# Shaping a nanobody against a PqqD family protein

An arginine stands out from a helix of the target, a PqqD family protein from the Bacteroidota/Chlorobiota group, offering a binder both a positive charge and a long stem to pack against. The binder here is a 125-residue nanobody. Nothing was measured at the bench: every structure and outcome is a computational prediction.

Target sequence, possibly a single domain: MMMRQFEVPGYAAVSDTGFVFLGNTGETFNMNELAKEIYEQFKLHKNTDDIFNYVLENYEVDRQTFERDFDDFINRLLSFGLVKEL

Starting nanobody: QVQLVESGGGSVQAGGSLRLSCAASGQTFRIRDMGWFRQAPGKEREGVAALSAFAFFIYYADSVKGRFTVSLDNAKNTVYLQMNSLKPEDTALYYCAASLDPTWDLLRASSYDYWGQGTQVTVSA

Modelled complex:
Amino acid sequence: MMMRQFEVPGYAAVSDTGFVFLGNTGETFNMNELAKEIYEQFKLHKNTDDIFNYVLENYEVDRQTFERDFDDFINRLLSFGLVKEL
Amino acid sequence: QVQLVESGGGSVQAGGSLRLSCAASGQTFRIRDMGWFRQAPGKEREGVAALSAFAFFIYYADSVKGRFTVSLDNAKNTVYLQMNSLKPEDTALYYCAASLDPTWDLLRASSYDYWGQGTQVTVSA
Repeated sequence: MMMRQFEVPGYAAVSDTGFVFLGNTGETFNMNELAKEIYEQFKLHKNTDDIFNYVLENYEVDRQTFERDFDDFINRLLSFGLVKEL
Repeated sequence: QVQLVESGGGSVQAGGSLRLSCAASGQTFRIRDMGWFRQAPGKEREGVAALSAFAFFIYYADSVKGRFTVSLDNAKNTVYLQMNSLKPEDTALYYCAASLDPTWDLLRASSYDYWGQGTQVTVSA
């Protein structure tokens, strides 16, 4: 019942190596490969359930640990202005 | 409880490299963030580099960007700091820190719950 969706703001520039620059503030961020893949799925407006299942299907992660860390990641993305909730 | 042990410090000439290690033990599954801090004599402790859970986010102080690299080996519960192109101003006691809660500013020392004893890095001109 909680199918949350997010978008990446147009002023965010993402490199192939996971470097992210926010053009509105000049802030910079470094994401690992998994974080970059998740971030790119937000650019495609995938909901959090679809992204969560994508990671479980394609990566060897413990479901419980990843659920916690994914929630933390989303909250950080929101607070940094790297995504906006739709 | 979490324990952190740093290693890999030493003396090098300017331009040299060192790799620091921080081994975590105890209830390591509870760790959310880890970071490297440094303190030179007479100065405040400052954040150097940090990473969030799964290393999703990686942060560097402006003074070390492009020269230092932080990385995580989850299998060994160990965080590394590769320090290249070292300068005399990098001379300091380097500390590893861990937080059990996600933090908004990973380079802020007050966000961290557990600290190692530190390892000395000395860079001569």

Numbering runs sequentially along each chain, without an antibody scheme. The arginine is target Arg76, and the nanobody approaches the surrounding surface with all three CDR loops. Each candidate is built on, and compared with, the best design so far, called the baseline.

## 1. Positions 29 and 56

With tryptophan in place of Phe29 in CDR1 and histidine in place of Phe56 in CDR2, the predicted effect is negative. No reliable complex emerges. Binder Phe56 normally lies among target Leu34, Ala35, Ile38, Phe66 and Phe73, a greasy setting that may suit polar histidine poorly. Binder Phe29 hydrogen-bonds to target Arg68 through its backbone, and its swap could also contribute.

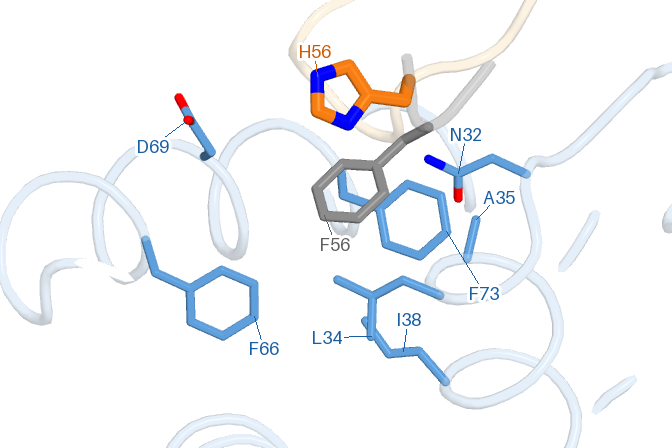
Histidine (orange) in place of Phe56 (gray), overlaid on the baseline pose beside target Leu34, Ile38 and Phe73 (blue). These views use one predicted model apiece and draw its polar contacts as dashes; a bond that most other predictions lack is treated as absent in the text.

## 2. Positions 57 and 106

Isoleucine in place of both Phe57 in CDR2 and Leu106 in CDR3 has a negative predicted effect, leaving the pose uncertain. Binder Phe57 spans target Phe29, Met31, Phe73, Arg76, Leu77, Phe80 and Leu82, while Leu106 only grazes Arg76. Losing the broad ring seems the likelier cause.

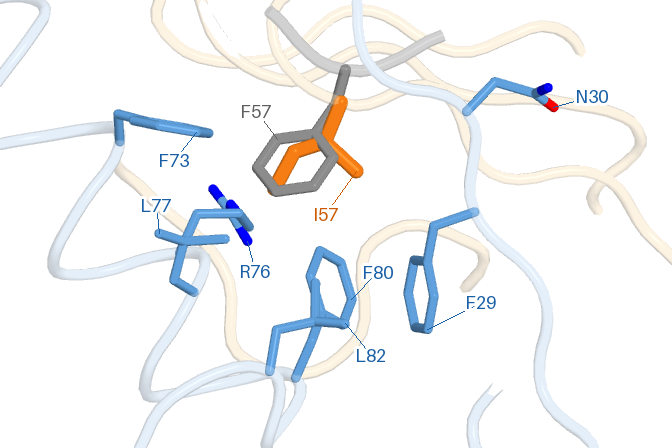
Isoleucine in place of Phe57, with target Phe29, Phe73 and Phe80.

## 3. Positions 56 and 106

For histidine in place of Phe56 and glutamine in place of Leu106, the prediction is negative. The nanobody cannot be placed with confidence. Histidine at 56 recurs with a different companion swap, strengthening the suspicion that this hydrophobic pocket disfavors a polar ring.

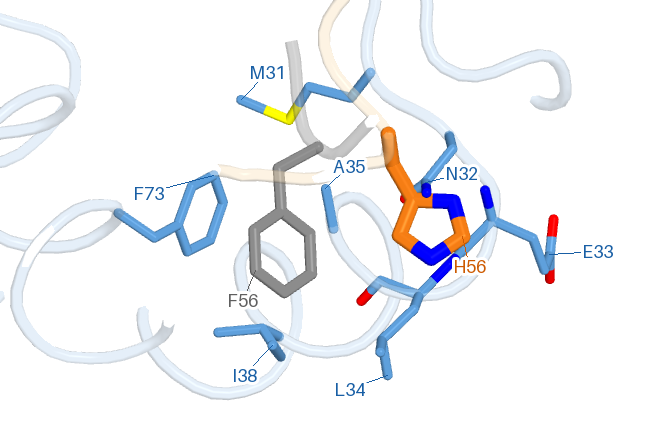
Histidine in place of Phe56, overlaid on the baseline pose near target Leu34, Ala35 and Ile38.

## 4. Position 55

Tyrosine in place of Ala55 gives a negative predicted effect, with no dependable pose. This CDR2 alanine hydrogen-bonds to target Asn32 through its backbone, so a bulky ring may crowd the close approach or distort the loop.

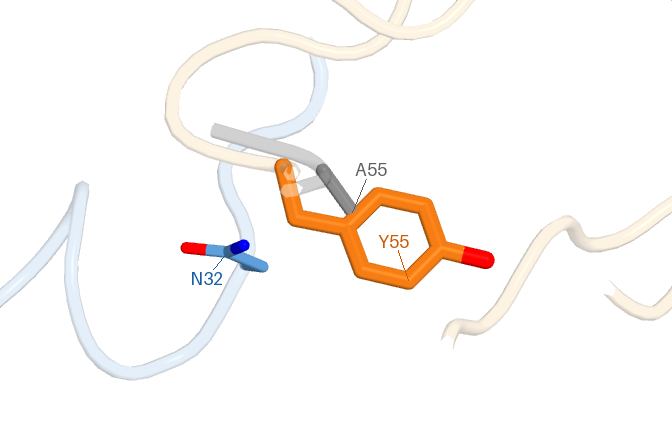
Tyrosine in place of Ala55, with target Asn32.

## 5. Positions 32, 57 and 106

This candidate carries tryptophan in place of Arg32, threonine in place of Phe57 and tryptophan in place of Leu106, and its predicted effect is negative. Its placement is unresolved. Binder Arg32, in CDR1, sits near the like charge of target Arg68 but forms a salt bridge with Asp72 that tryptophan cannot make. Threonine also offers far less surface than phenylalanine, so several causes are plausible.

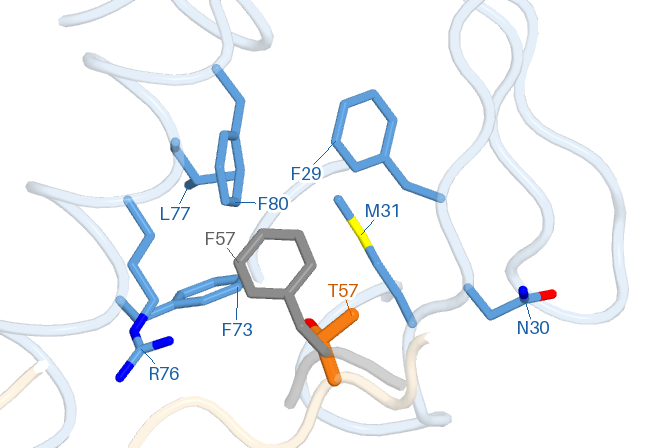
Threonine in place of Phe57, overlaid on the baseline pose among target Met31, Phe73 and Phe80.

## 6. Positions 54 and 56

A negative predicted effect follows from asparagine in place of Phe54 and isoleucine in place of Phe56. No convincing arrangement is found. In the baseline, Phe54 rests against target Val61 and Asp69, so removing both CDR2 rings probably sacrifices too much packing.

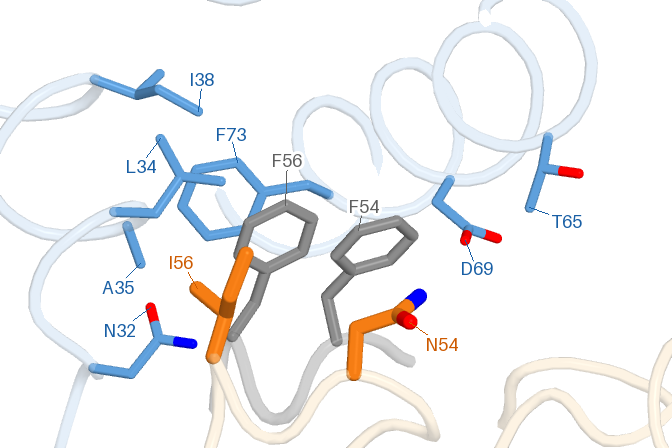
Asparagine in place of Phe54 and isoleucine in place of Phe56, overlaid on the baseline pose near target Leu34, Asp69 and Phe73.

## 7. Positions 33 and 57

With tyrosine in place of both Asp33 and Phe57, the predicted effect is negative and the pose doubtful. The CDR1 swap removes the charge that pairs with target Arg76, while the other brings a hydroxyl to a largely nonpolar patch. Either could be responsible.

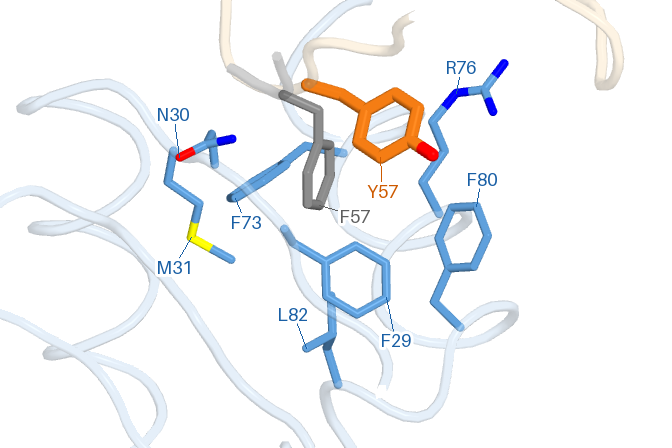
Tyrosine in place of Phe57, with target Phe29, Arg76 and Phe80.

## 8. Position 54

Methionine in place of Phe54 has a positive predicted effect. The residue keeps its backbone hydrogen bond to target Asn32 and its contact with Asp69, but trades Val61 for Phe66. A flexible hydrophobic chain may fit here better than a rigid ring. This candidate becomes the baseline.

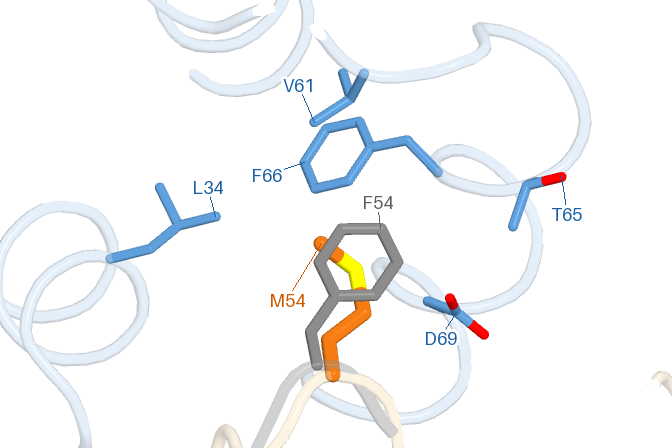
Methionine in place of Phe54, with target Val61, Phe66 and Asp69.

## 9. Positions 29 and 56

Tyrosine in place of Phe29, combined with leucine in place of Phe56, is negative in the prediction. Binder Tyr29 preserves the backbone bond to target Arg68. Leucine still touches target Leu34, Ala35 and Phe73, but loses Ile38, Asp69 and the backbone bond to Asn32, suggesting that it underfills the pocket. Elsewhere, binder Phe57 slips off target Met31 and Trp104 off Phe80; gains such as a hydrogen bond from binder Lys65 to target Thr28 apparently fail to compensate.

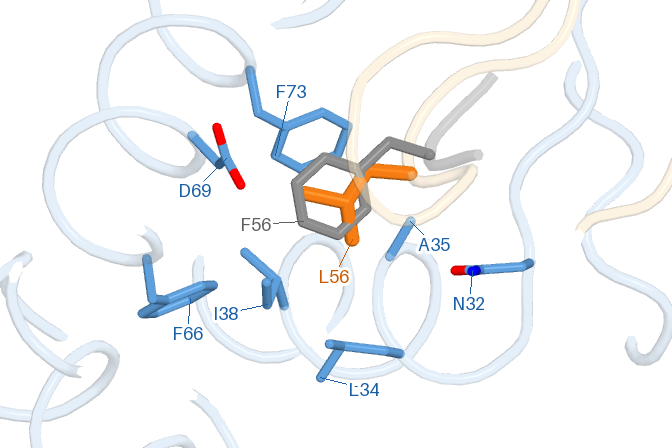
Leucine in place of Phe56, with target Asn32, Ile38 and Phe73.

## 10. Position 104

For leucine in place of Trp104, the predicted effect is positive. In the baseline this CDR3 tryptophan leans on target Phe80, whereas leucine contacts both Ser79 and Phe80. The smaller side chain may settle more closely against the helix, and the swap is carried forward.

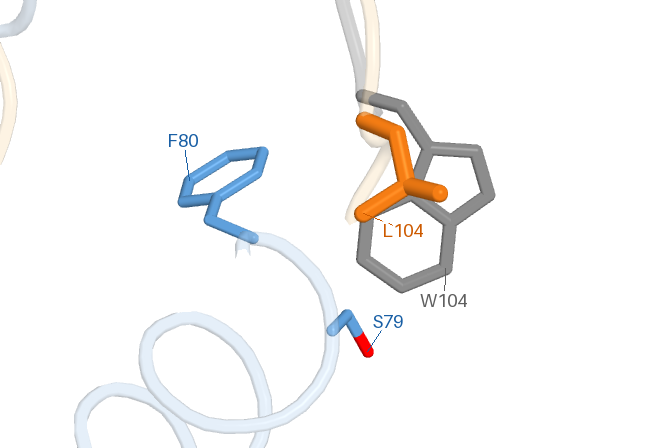
Leucine in place of Trp104, with target Ser79 and Phe80.

## 11. Position 52

Asparagine in place of Ser52 yields a negative predicted effect. Both side chains at this CDR2 position pack against target Arg76, so the contacts leave the difference unexplained.

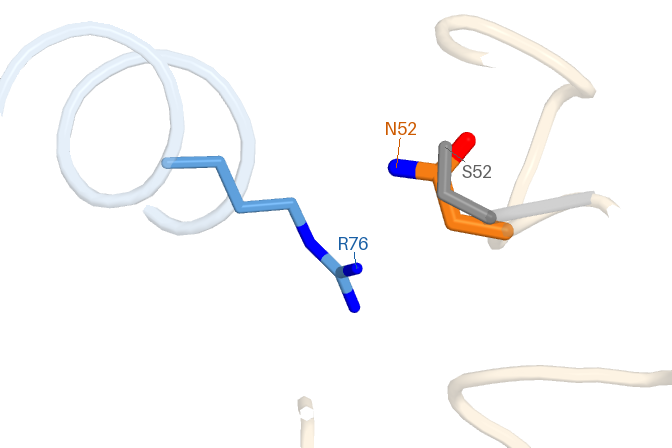
Asparagine in place of Ser52, with target Arg76.

## 12. Positions 52, 57 and 106

Glycine in place of Ser52, histidine in place of Phe57 and asparagine in place of Leu106 together have a strongly negative predicted effect. No trustworthy pose remains. Glycine removes a side chain that supports target Arg76, and histidine brings polarity to the patch around target Phe73 and Phe80. Their shares of the loss cannot be separated.

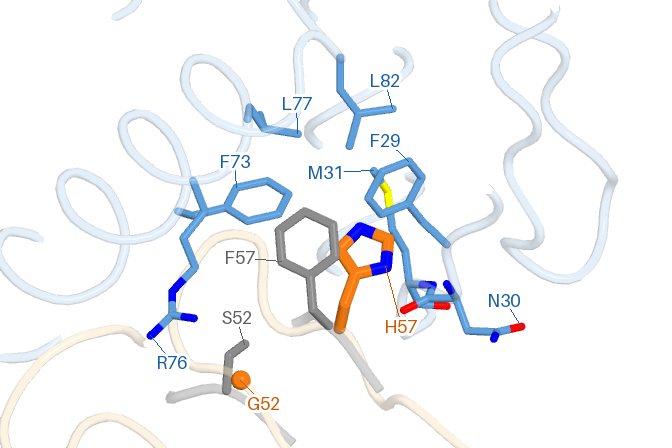
Glycine in place of Ser52 and histidine in place of Phe57, overlaid on the baseline pose near target Phe73 and Arg76.

## 13. Positions 52 and 99

The predicted effect of threonine in place of Ser52 and glycine in place of Ser99 is positive. Threonine keeps the contact with target Arg76, perhaps filling the space better with its added methyl. Position 99, in CDR3, has no persistent target contact before or after, though glycine could alter the loop's shape. Neither swap is isolated, and both enter the baseline.

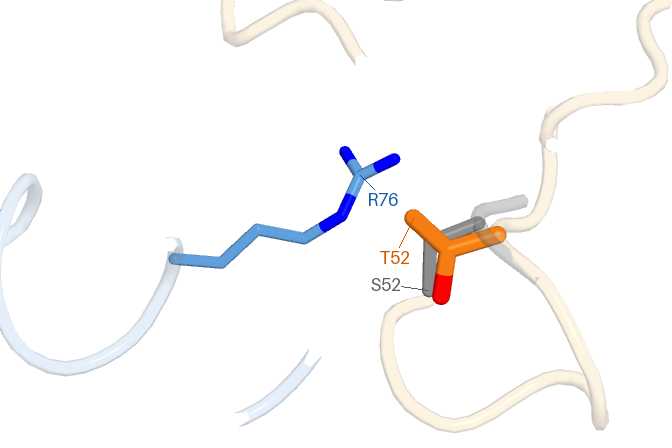
Threonine in place of Ser52, with target Arg76.

## 14. Positions 52, 103 and 104

With glycine in place of Thr52, isoleucine in place of Thr103 and proline in place of Leu104, the predicted effect is large and negative. Positions 52 and 103 now merely brush target Arg76, the backbone hydrogen bond from 103 is gone, and proline leaves Ser79 and Phe80, possibly by reshaping CDR3. Binder Met54 also loses target Asn32 and Phe66. Although Ala53 and Ile58 gain contacts, the disturbance appears to spread across the interface.

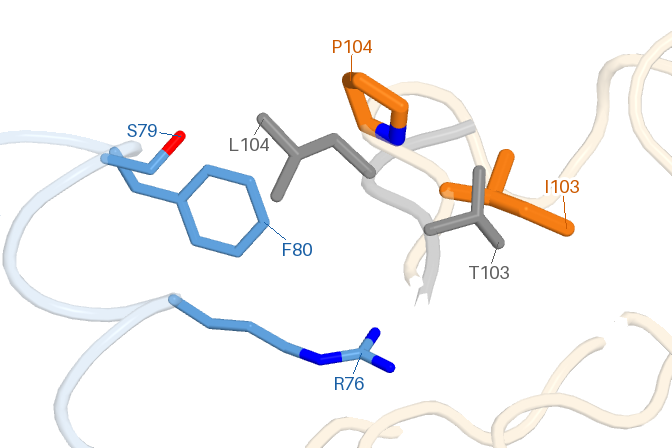
Isoleucine in place of Thr103 and proline in place of Leu104, with target Arg76, Ser79 and Phe80.

## 15. Position 105

Arginine in place of Asp105 is essentially neutral in its predicted effect. Neither residue at this CDR3 position steadily touches the target, which may explain why reversing the charge matters so little. The baseline stands.

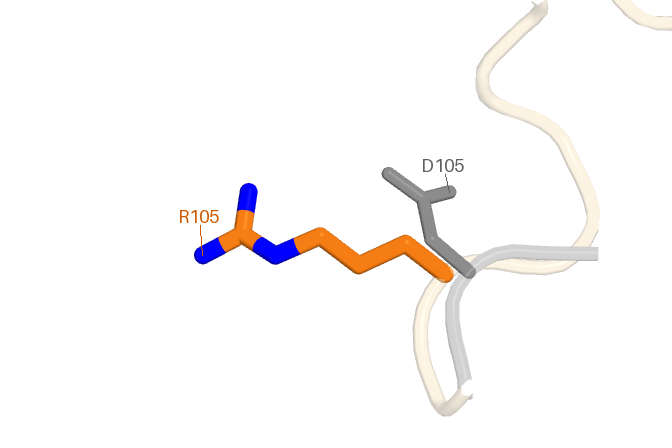
Arginine in place of Asp105, with no target residue close enough to draw.

## 16. Positions 30, 103 and 105

Serine in place of Arg30, serine in place of Thr103 and arginine in place of Asp105 produce a positive predicted effect. Binder position 30 still only skims target Arg68, but removing its charge may ease repulsion. Ser103 keeps the backbone bond to target Arg76, while Pro102 gains contact with Asp72 and Leu104 with Arg76, suggesting a closer seating of CDR3. Arg105, neutral alone, remains out of steady contact. No single swap can be credited, and all three are kept.

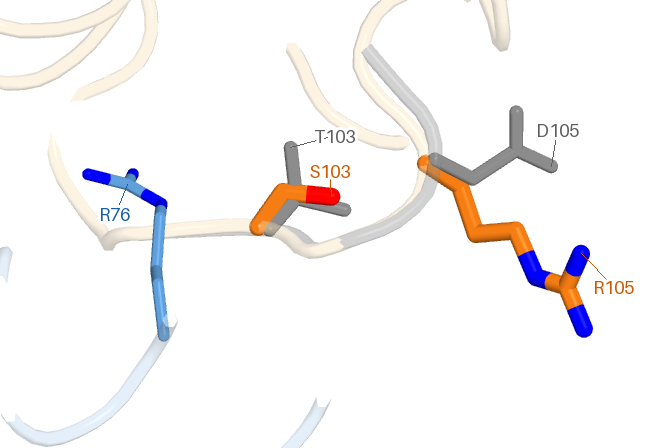
Serine in place of Thr103 and arginine in place of Asp105, with target Arg76.

## The resulting design

Candidate 16 is the best overall, predicted to be far better than the start and to form a confident interface. Its new residues are Ser30, Thr52, Met54, Gly99, Ser103, Leu104 and Arg105.

Its sequence: QVQLVESGGGSVQAGGSLRLSCAASGQTFSIRDMGWFRQAPGKEREGVAALTAMAFFIYYADSVKGRFTVSLDNAKNTVYLQMNSLKPEDTALYYCAAGLDPSLRLLRASSYDYWGQGTQVTVSA

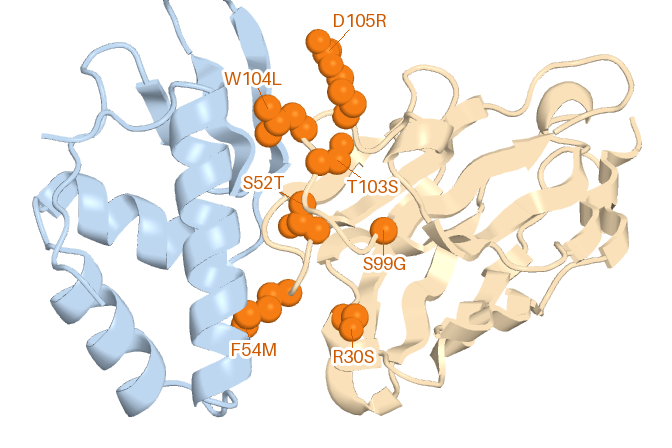
The final complex, with the target pale blue, the nanobody pale orange and the changed side chains as orange spheres.

## What the target asks of a binder

The predictions favor a hydrophobic CDR2 core, with Phe56 against target Leu34, Ala35, Ile38 and Phe73, and Phe57 against target Phe29, Met31, Phe80 and Leu82. Every candidate replacing either ring fares worse, although each carries other swaps. Beside them, flexible methionine suits position 54 and small alanine suits 55, while the loop's backbone bonds to target Asn30 and Asn32.

Around target Arg76, the favored arrangement is an acid at binder position 33, compact hydroxyl-bearing residues at 52 and 103, and leucine at 104, which also covers Ser79 and Phe80. Binder Arg32 supplies the charge for target Asp72, and binder Phe29 rests on target Thr65 and Arg68.

The predictions argue against bulk at 55 and asparagine at 52. Less directly, they discourage smaller or more polar residues at 56 and 57, glycine at 52, proline at 104 and the loss of either salt bridge.